# Fitting an antibody to the surface of Imm1

How does an antibody grip a surface that mixes oily side chains, charges and bare backbone? The site on Imm1, an immunity protein of a predicted polymorphic toxin system in Micromonospora, posed that problem. One loop offered proline and phenylalanine, another a run of glycines, and an arginine sat among acidic and aromatic residues.

The target sequence: MTYRIIWTGNNRVVSSVAEVDAALDEAATASVASLPVVVTVLPAGSEHLSPFDDDFPDSLEVGIGHPDRGFVRWMGDGGGYGYEPGLSPGPDGLRFDYGGQPVFPEPDELRVTPVATLQAVRDFISTGTRPAHLLWRTPMDAH

The starting antibody Fv: VH: QVQLQQSGPDVVRPGVSVKISCKGSGYNFTGFYMHWVKQSHAKSLEWIGVIDPDSGETKYNQKFKGKAAITVDKSSSTAYLELARLTSEDSAIYYCASTGPLDAMGYWGQGTSVTVSS VL: DIVLTQSPATLSVTPGDSVSLSCRASQTVGLYLHWYQQKSHESPRLLIKYVSILKSGIPSRFSGSGSGTDFTLSINSVETEDFGMYFCQQNKRVRTTFGAGTKLELK

Folding the sequences together gives this model.
């Protein structure tokens, strides 16, 4: 199974867990001297589709490279931002690079650790489904 | 600071066209989608369509196909909504709104009033 | 198209009251449900995204809940600046739609 992993200035086609891990490590390492990054993960062969096409495939958007917090956005059926039970909202004003543009996730979107964020990508690539180790409901459910 | 500045109000006769502008500033204009939304006198909101300013690709609400045309001028960071063959039902306030993919509409223009006078 | 039905159409309250505004979708929208406030002569303003995520700068007396087809915006202890229109919006996939709105007004 092949996927595309996209972040600012990079577009990688990956077909193994080792290639996925290498791409994510490269993206996270690049953020040491700059901003954490938003990484988009979607099936290969969907390059001609936009998010506004009815048949745009299920995909994942993640924020990686910050030492304490990431985010996981499901861009498929069901939608939403994932969170870990018991993790409080993240800091306001945290800045990520989204394809050369600064974005500032809401504190309630930053309820994922870096480890769980990377695991979400591995789970998606393995299953093609919304990562099951995260909760996807209201902040009340996050406690 | 993201700002979406729309053109001023229009009063027009039935049967003609109007073209509304929305200038984006404070962000990379081609990096975000631009939506247009109609608000009728009954206060209801209707989505008209969206454009990807980078590619020029558009998607329309079926109700507005043949009525609305959405375009951009990248060099001026401006999106346009053209409304054709106006009738009194087209009298409304028209908003532009900027989003990332499948995101909520966090940034709105101030609105442009179009009045179709018989 | 996914139809969003908001109720009640009008809600007359006294400042200090707590209220709930309903939005029901004709089919599941998952968590692709957002809430906007529109005060007289202003553009809509995003309050809550993805059912329950409060936009930065919005007072904590606002909250959202629900899932699937049934969604609620709650305002704990309404303040005078809260009067206006409230719209829900779904953006599941491409064809975004809005509810007809609930007007919150002084009793």
């Amino acid at each position: 199974m092949t996927y595309r992993i996209i972040w600012t200035g990079n577009n990688r086609v990956v077909s193994s867990v080792a290639e996925v891990d290498a791409a994510l490590d490269e993206a996270a390492t690049a953020s040491v001297a700059s901003l954490p990054v938003v990484v988009t993960v979607l099936p290969a062969g969907s390059e001609h589709l936009s998010p506004f096409d009815d048949d745009f495939p299920d995909s994942l958007e993640v924020g990686i490279g910050h030492p304490d917090r990431g985010f996981v956005r499901w861009m498929g059926d069901g939608g939403g931002y994932g969170y870990e039970p018991g993790l409080s909202p993240g800091p306001d004003g945290l800045r990520f690079d989204y394809g050369g543009q600064p974005v500032f996730p809401e504190p309630d979107e930053l309820r994922v650790t870096p480890v769980a964020t990377l695991q979400a990508v591995r789970d998606f690539i393995s299953t093609g489904t919304r990562p099951a180790h995260l909760l996807w409901r209201t902040p009340m459910d996050a406690h | 600071q993201v700002q979406l500045q729309q053109s001023g109000p229009d009063v027009v006769r039935p049967g003609v066209s109007v073209k509304i502008s929305c200038k984006g500033s404070g962000y990379n204009f081609t990096g975000f989608y631009m939506h247009w939304v109609k608000q009728s006198h009954a206060k209801s909101l209707e989505w008209i369509g969206v454009i990807d300013p980078d590619s020029g690709e558009t998607k329309y609400n079926q109700k507005f196909k043949g009525k609305a045309a959405i375009t951009v001028d990248k060099s001026s960071s401006t999106a346009y909504l053209e409304l054709a063959r106006l009738t009194s039902e087209d009298s409304a306030i028209y908003y532009c709104a900027s989003t990332g993919p499948l995101d909520a509409m966090g940034y709105w223009g101030q609105g442009t009033s179009v009045t179709v006078s018989s | 198209d996914i139809v969003l039905t908001q109720s009640p159409a009008t809600l007359s309250v006294t400042p200090g009251d707590s209220v709930s505004l309903s939005c029901r979708a004709s089919q599941t929208v998952g968590l692709y449900l957002h809430w906007y406030q529109q005060k007289s002569h202003e553009s809509p303003r995003l309050l809550i995204k993805y059912v329950s995520i409060l936009k930065s700068g919005i007072p904590s007396r606002f909250s959202g809940s629900g899932s699937g087809t049934d969604f609620t915006l709650s305002i704990n202890s309404v303040e005078t600046e809260d009067f206006g229109m409230y719209f829900c919006q779904q953006n599941k996939r491409v064809r975004t739609t809005f509810g007809a709105g609930t007007k919150l007004e002084l009793k």

The heavy chain (HC) and light chain (LC) are each numbered sequentially, without an antibody numbering scheme. Every structure and binding verdict here came from prediction, not measurement.

## HC L102F

The binder bearing HC L102F was predicted to fall far short of the running best, then the starting design. In CDR-H3, Leu102 had packed against target Met75 and hydrogen-bonded through its backbone to target Arg73. The mutant could not be placed reliably, so crowding by the rigid ring is only a guess. Leucine stayed.

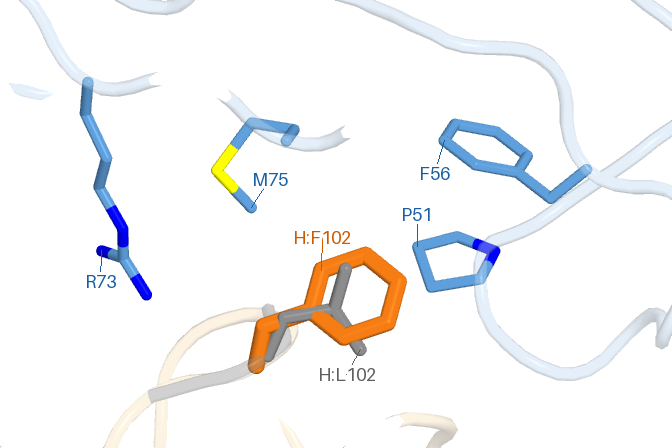
HC L102F near target Pro51, Phe56, Arg73 and Met75, with the old side chain gray, the new one orange and target residues blue. Each close-up shows one of several predicted models, with close polar atoms joined by dashes; the description keeps to bonds found in a majority of the models.

## HC V50L

The HC V50L variant's predicted affinity dropped sharply. Val50, in CDR-H2, had been one of several antibody residues gathered around target Phe52. Leucine reaches farther and may not have fitted, though no dependable model of the complex emerged to show this. Valine was kept.

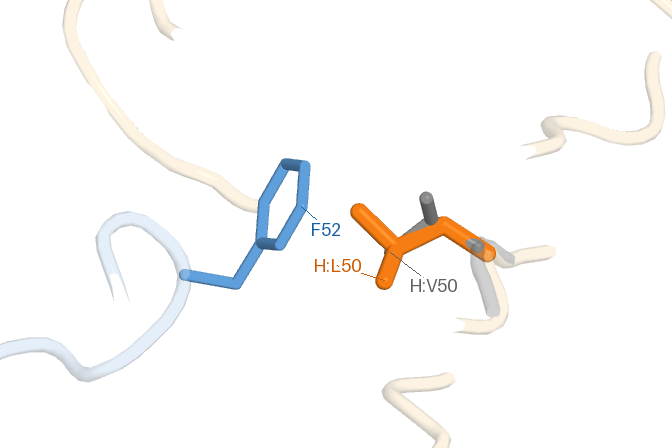
HC V50L beside target Phe52, with the mutant laid onto the earlier design's pose.

## HC Y33L

Per the model, HC Y33L probably impaired recognition severely. Tyr33, in CDR-H1, had rested against target Pro51 and Phe52. With leucine, the binding arrangement became uncertain, leaving no contacts to explain the loss. The mutation was dropped.

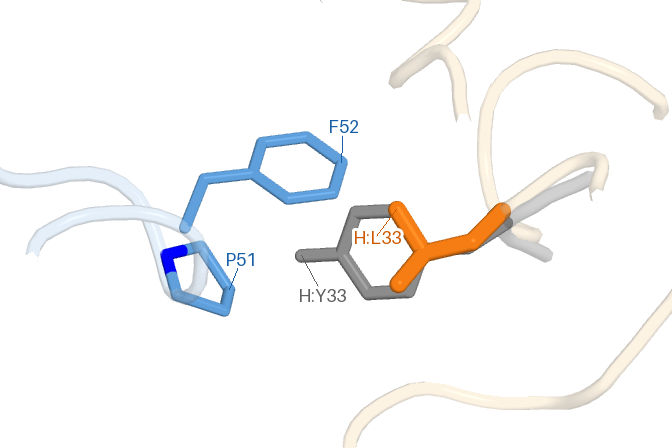
HC Y33L with target Pro51 and Phe52.

## LC L31Q

The LC L31Q variant showed better predicted binding and became the running best. In CDR-L1, Leu31 had made a backbone-to-backbone hydrogen bond with target Gly78 and touched Gly79, Gly80 and Trp136. Glutamine kept the bond and lay along all three glycines, giving up the tryptophan. Elsewhere, HC Leu102 lost contact with target Met75. Glycines leave their polar backbone exposed, which may suit an amide better than a hydrocarbon.

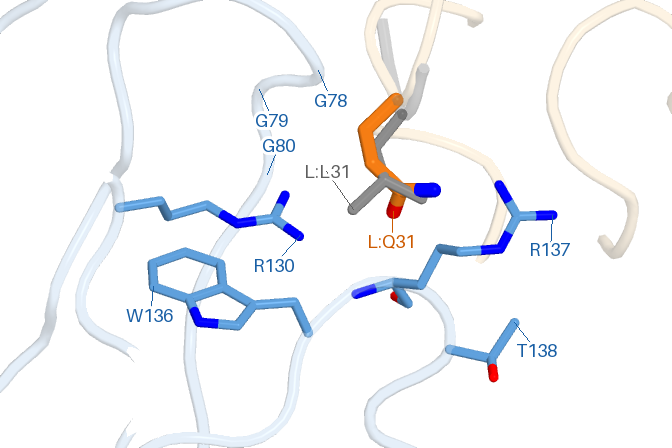
LC L31Q with target Gly78, Gly79, Gly80, Trp136 and Thr138.

## HC G100R

There was reason to expect that HC G100R strengthened binding, and it joined L31Q in the running best. Gly100, in CDR-H3, had made no lasting contact. Arginine formed a salt bridge with target Glu61, hydrogen-bonded to Tyr81 and packed against Tyr98, while LC Tyr50 gained contact with target Gly80. These additions apparently outweighed the cost of bringing a positive charge near target Arg73.

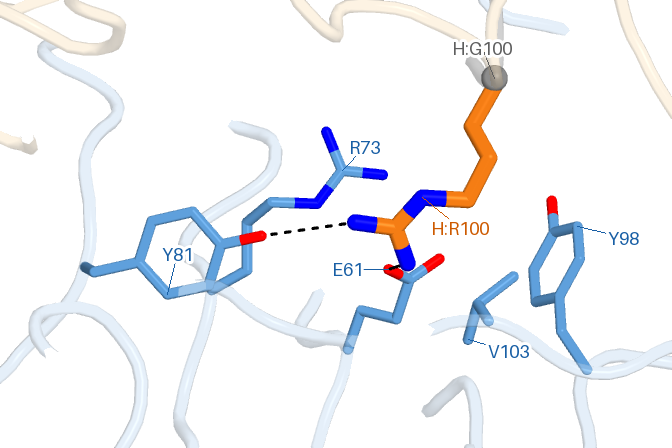
HC G100R among target Glu61, Arg73, Tyr81 and Tyr98.

## HC D52F

In the prediction, the binder bearing HC D52F performed like the running best. Aspartate and phenylalanine at this CDR-H2 position both leaned on target Phe52, so pairing two rings brought no evident benefit. HC Glu57 picked up target Ser50, while HC Asn28 stopped packing against target Gln101. Aspartate remained.

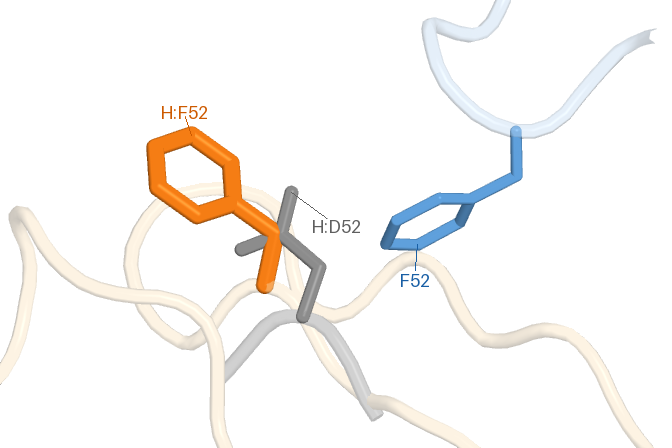
HC D52F next to target Phe52.

## LC S52H

The LC S52H variant's modelled affinity was maintained. Ser52, in CDR-L2, had only grazed target Asp108, whereas histidine reached Arg137 and Thr138. The added contact apparently counted for little, and the mutation was not adopted.

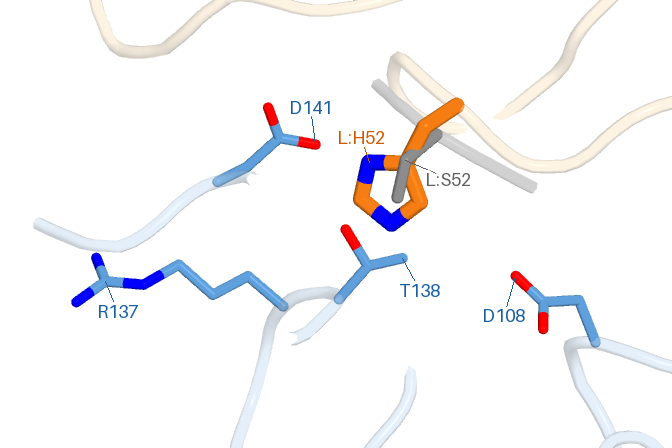
LC S52H with target Asp108, Arg137 and Thr138.

## HC R100D

Per the model, HC R100D probably weakened recognition greatly. Aspartate held no persistent contact, forfeiting arginine's links to target Glu61, Tyr81 and Tyr98. New packing of HC Pro101 on target Tyr98 and LC Ile53 on target Arg137 did not compensate. A short acid presumably lacked both the reach and the charge to engage Glu61. Arginine stayed.

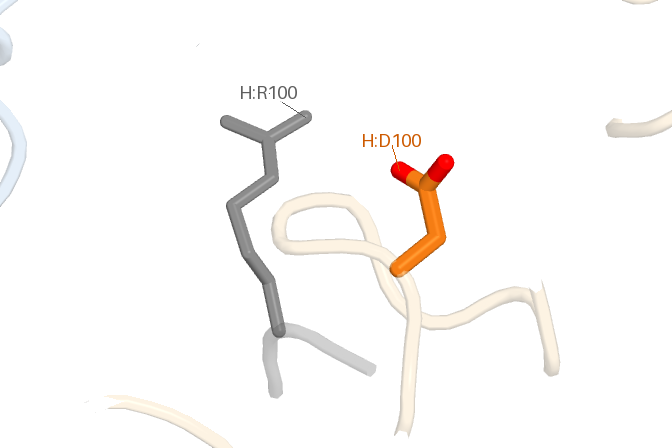
HC R100D, with the old binder laid onto the new pose and no target residue near enough to draw.

## HC L102I

The HC L102I variant showed essentially unchanged predicted binding. In this running best, Leu102 had packed against target Pro51 and Met75. Isoleucine lost both contacts but preserved the backbone bond to target Arg73, and HC Tyr33 gained contact with Pro51. Taken with L102F, this suggested that fitting the space mattered more than those particular contacts. Leucine was retained.

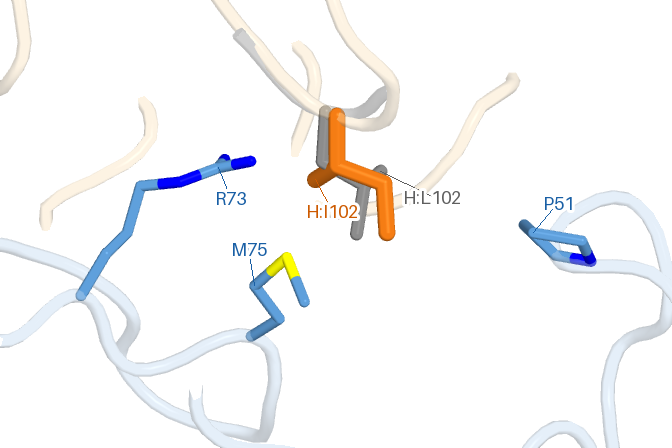
HC L102I near target Pro51, Arg73 and Met75.

## HC Y33P

HC Y33P was expected to make binding neither stronger nor weaker. Proline touched target Phe52 as tyrosine had. LC Val94 gained a backbone hydrogen bond to target Asp54, and HC Glu57 no longer sat near the like-charged target Asp53. An aromatic side chain thus seemed dispensable, though the contacts did not explain why leucine, tried in an earlier background, had fared so differently. Tyrosine stayed.

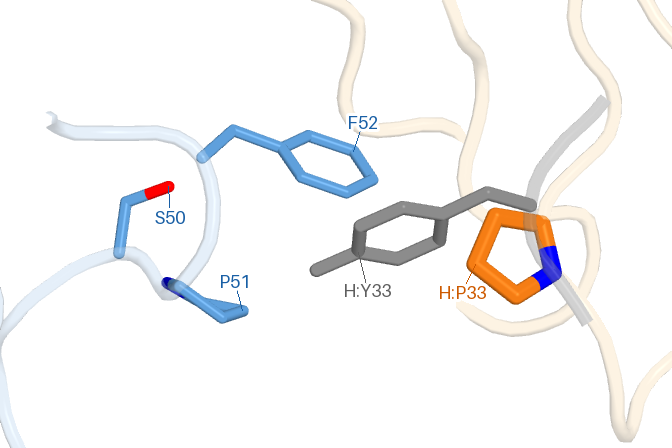
HC Y33P with target Ser50, Pro51 and Phe52.

## HC N28S

The binder bearing HC N28S was predicted to match the running best. Both residues at this CDR-H1 position packed against target Gln101 and hydrogen-bonded to it through their backbone, an interaction that needs no particular side chain. HC Glu57 again lost its proximity to target Asp53. The mutation was not kept.

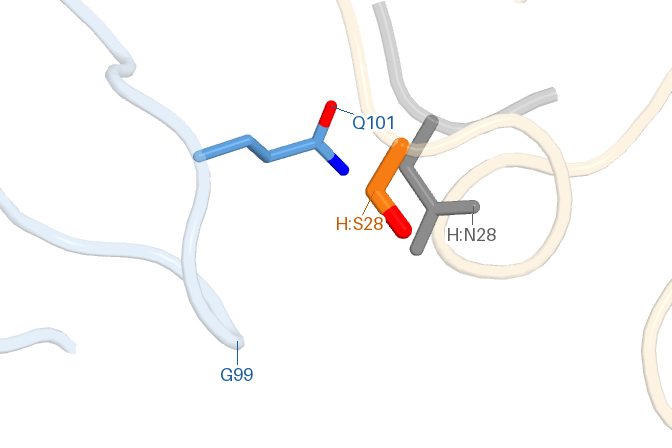
HC N28S beside target Gly99 and Gln101.

## HC P101Y

The HC P101Y variant's computed affinity increased, making it the running best. Pro101, in CDR-H3, had offered just a backbone hydrogen bond to target Arg73. Tyrosine kept it and packed against target Pro51, Phe56 and Met75, so covering this hydrophobic patch plausibly drove the gain. Elsewhere, LC Tyr32 added packing on target Gly76, HC Asn28 lost packing on target Gln101, and HC Glu57 was no longer close to target Asp53.

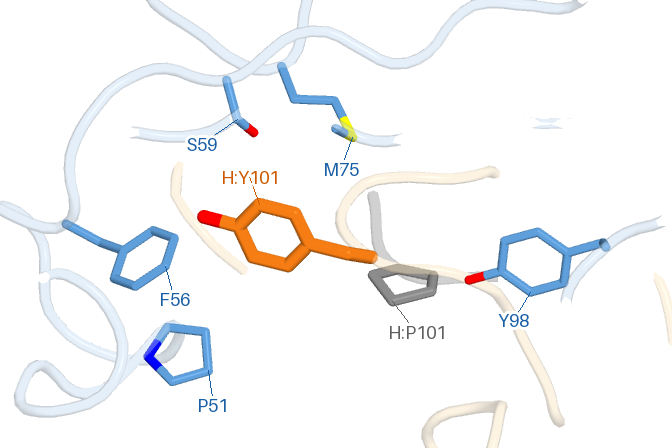
HC P101Y with target Pro51, Phe56 and Met75.

## HC F32L

Per the model, HC F32L probably left recognition intact. Leucine at this CDR-H1 position covered target Tyr98 and Gln101 as phenylalanine had, suggesting that nonpolar bulk sufficed. HC Asn28 gained contacts with target Gly99 and Gln101, and HC Leu102 a backbone bond to target Arg73, without net benefit. Phenylalanine remained.

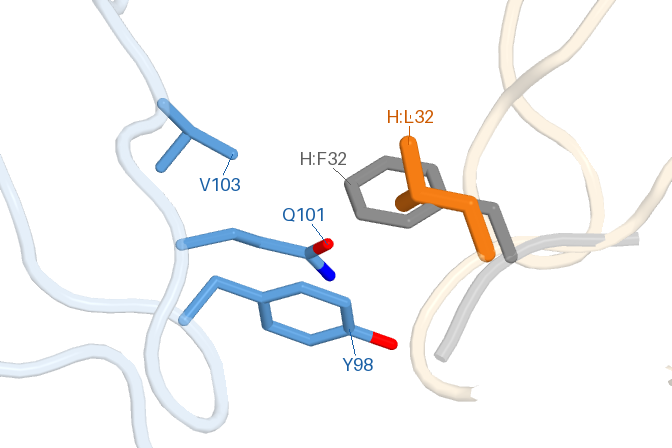
HC F32L near target Tyr98, Gln101 and Val103.

## HC E57D

The HC E57D variant showed about the same predicted binding. The shorter CDR-H2 acid still hydrogen-bonded to target Ser50 and touched Phe52, losing only the packing on Ser50. HC Tyr33 gained contact with target Pro51. Either length seemed adequate, and glutamate was kept.

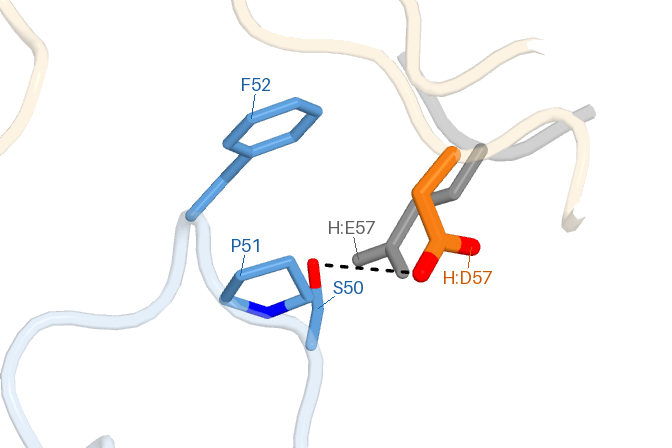
HC E57D with target Ser50, Pro51 and Phe52.

## LC K55S

There was reason to expect that LC K55S left binding strength much as it was. Lys55, in CDR-L2, had formed a salt bridge with target Glu106, which serine hardly reached. LC Ser56 also lost its hydrogen bond to target Asp92. New contacts may have offset this: LC Thr28 with target Asp141, LC Gln31 with target Thr138 and LC Lys49 with target Glu106. Lysine stayed.

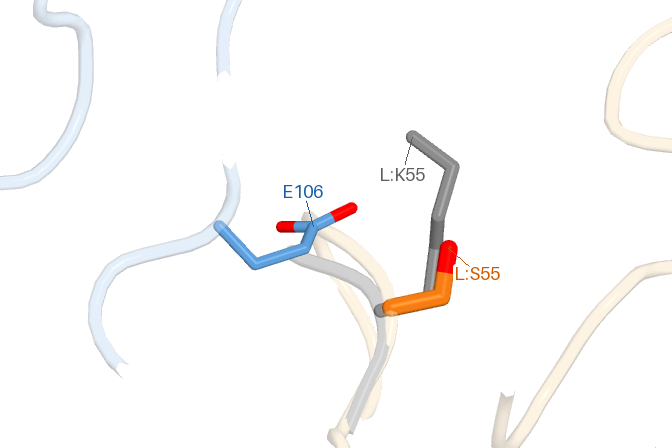
LC K55S beside target Glu106.

## What this target wants from a binder

The best design overall combined LC L31Q with HC G100R/P101Y. It was predicted to bind far better than the start, with a confidently modelled interface.

Its sequence: VH: QVQLQQSGPDVVRPGVSVKISCKGSGYNFTGFYMHWVKQSHAKSLEWIGVIDPDSGETKYNQKFKGKAAITVDKSSSTAYLELARLTSEDSAIYYCASTRYLDAMGYWGQGTSVTVSS VL: DIVLTQSPATLSVTPGDSVSLSCRASQTVGQYLHWYQQKSHESPRLLIKYVSILKSGIPSRFSGSGSGTDFTLSINSVETEDFGMYFCQQNKRVRTTFGAGTKLELK

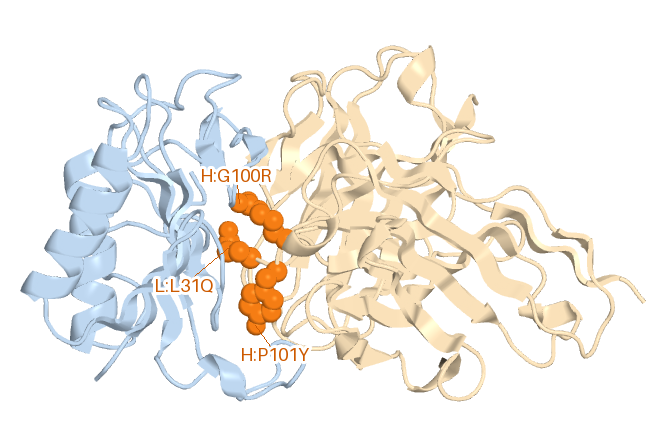
The final complex, with the target pale blue, the binder pale orange and side chains that differ from the start as orange spheres.

The predictions favored a CDR-H3 that addressed both charged and oily parts of the site: a long, positive side chain at HC 100 for target Glu61, tyrosine at HC 101 over target Pro51, Phe56 and Met75, and leucine or isoleucine at HC 102. Along the target's glycine loop, they preferred polar glutamine to leucine at LC 31, which in the final model also hydrogen-bonded to target Thr138.

HC Tyr33 and Val50 helped enclose target Phe52. LC Tyr32, Lys49, Tyr50 and Ile53 held the glycine loop, Arg73, Tyr81 and the acidic stretch around Glu109, though these four antibody residues were never varied. HC 28, 32, 52 and 57 and LC 52 and 55 each tolerated the one substitution tried, without gain.

The choices the predictions argued against were aspartate at HC 100, phenylalanine at HC 102, and leucine at HC 33 or HC 50.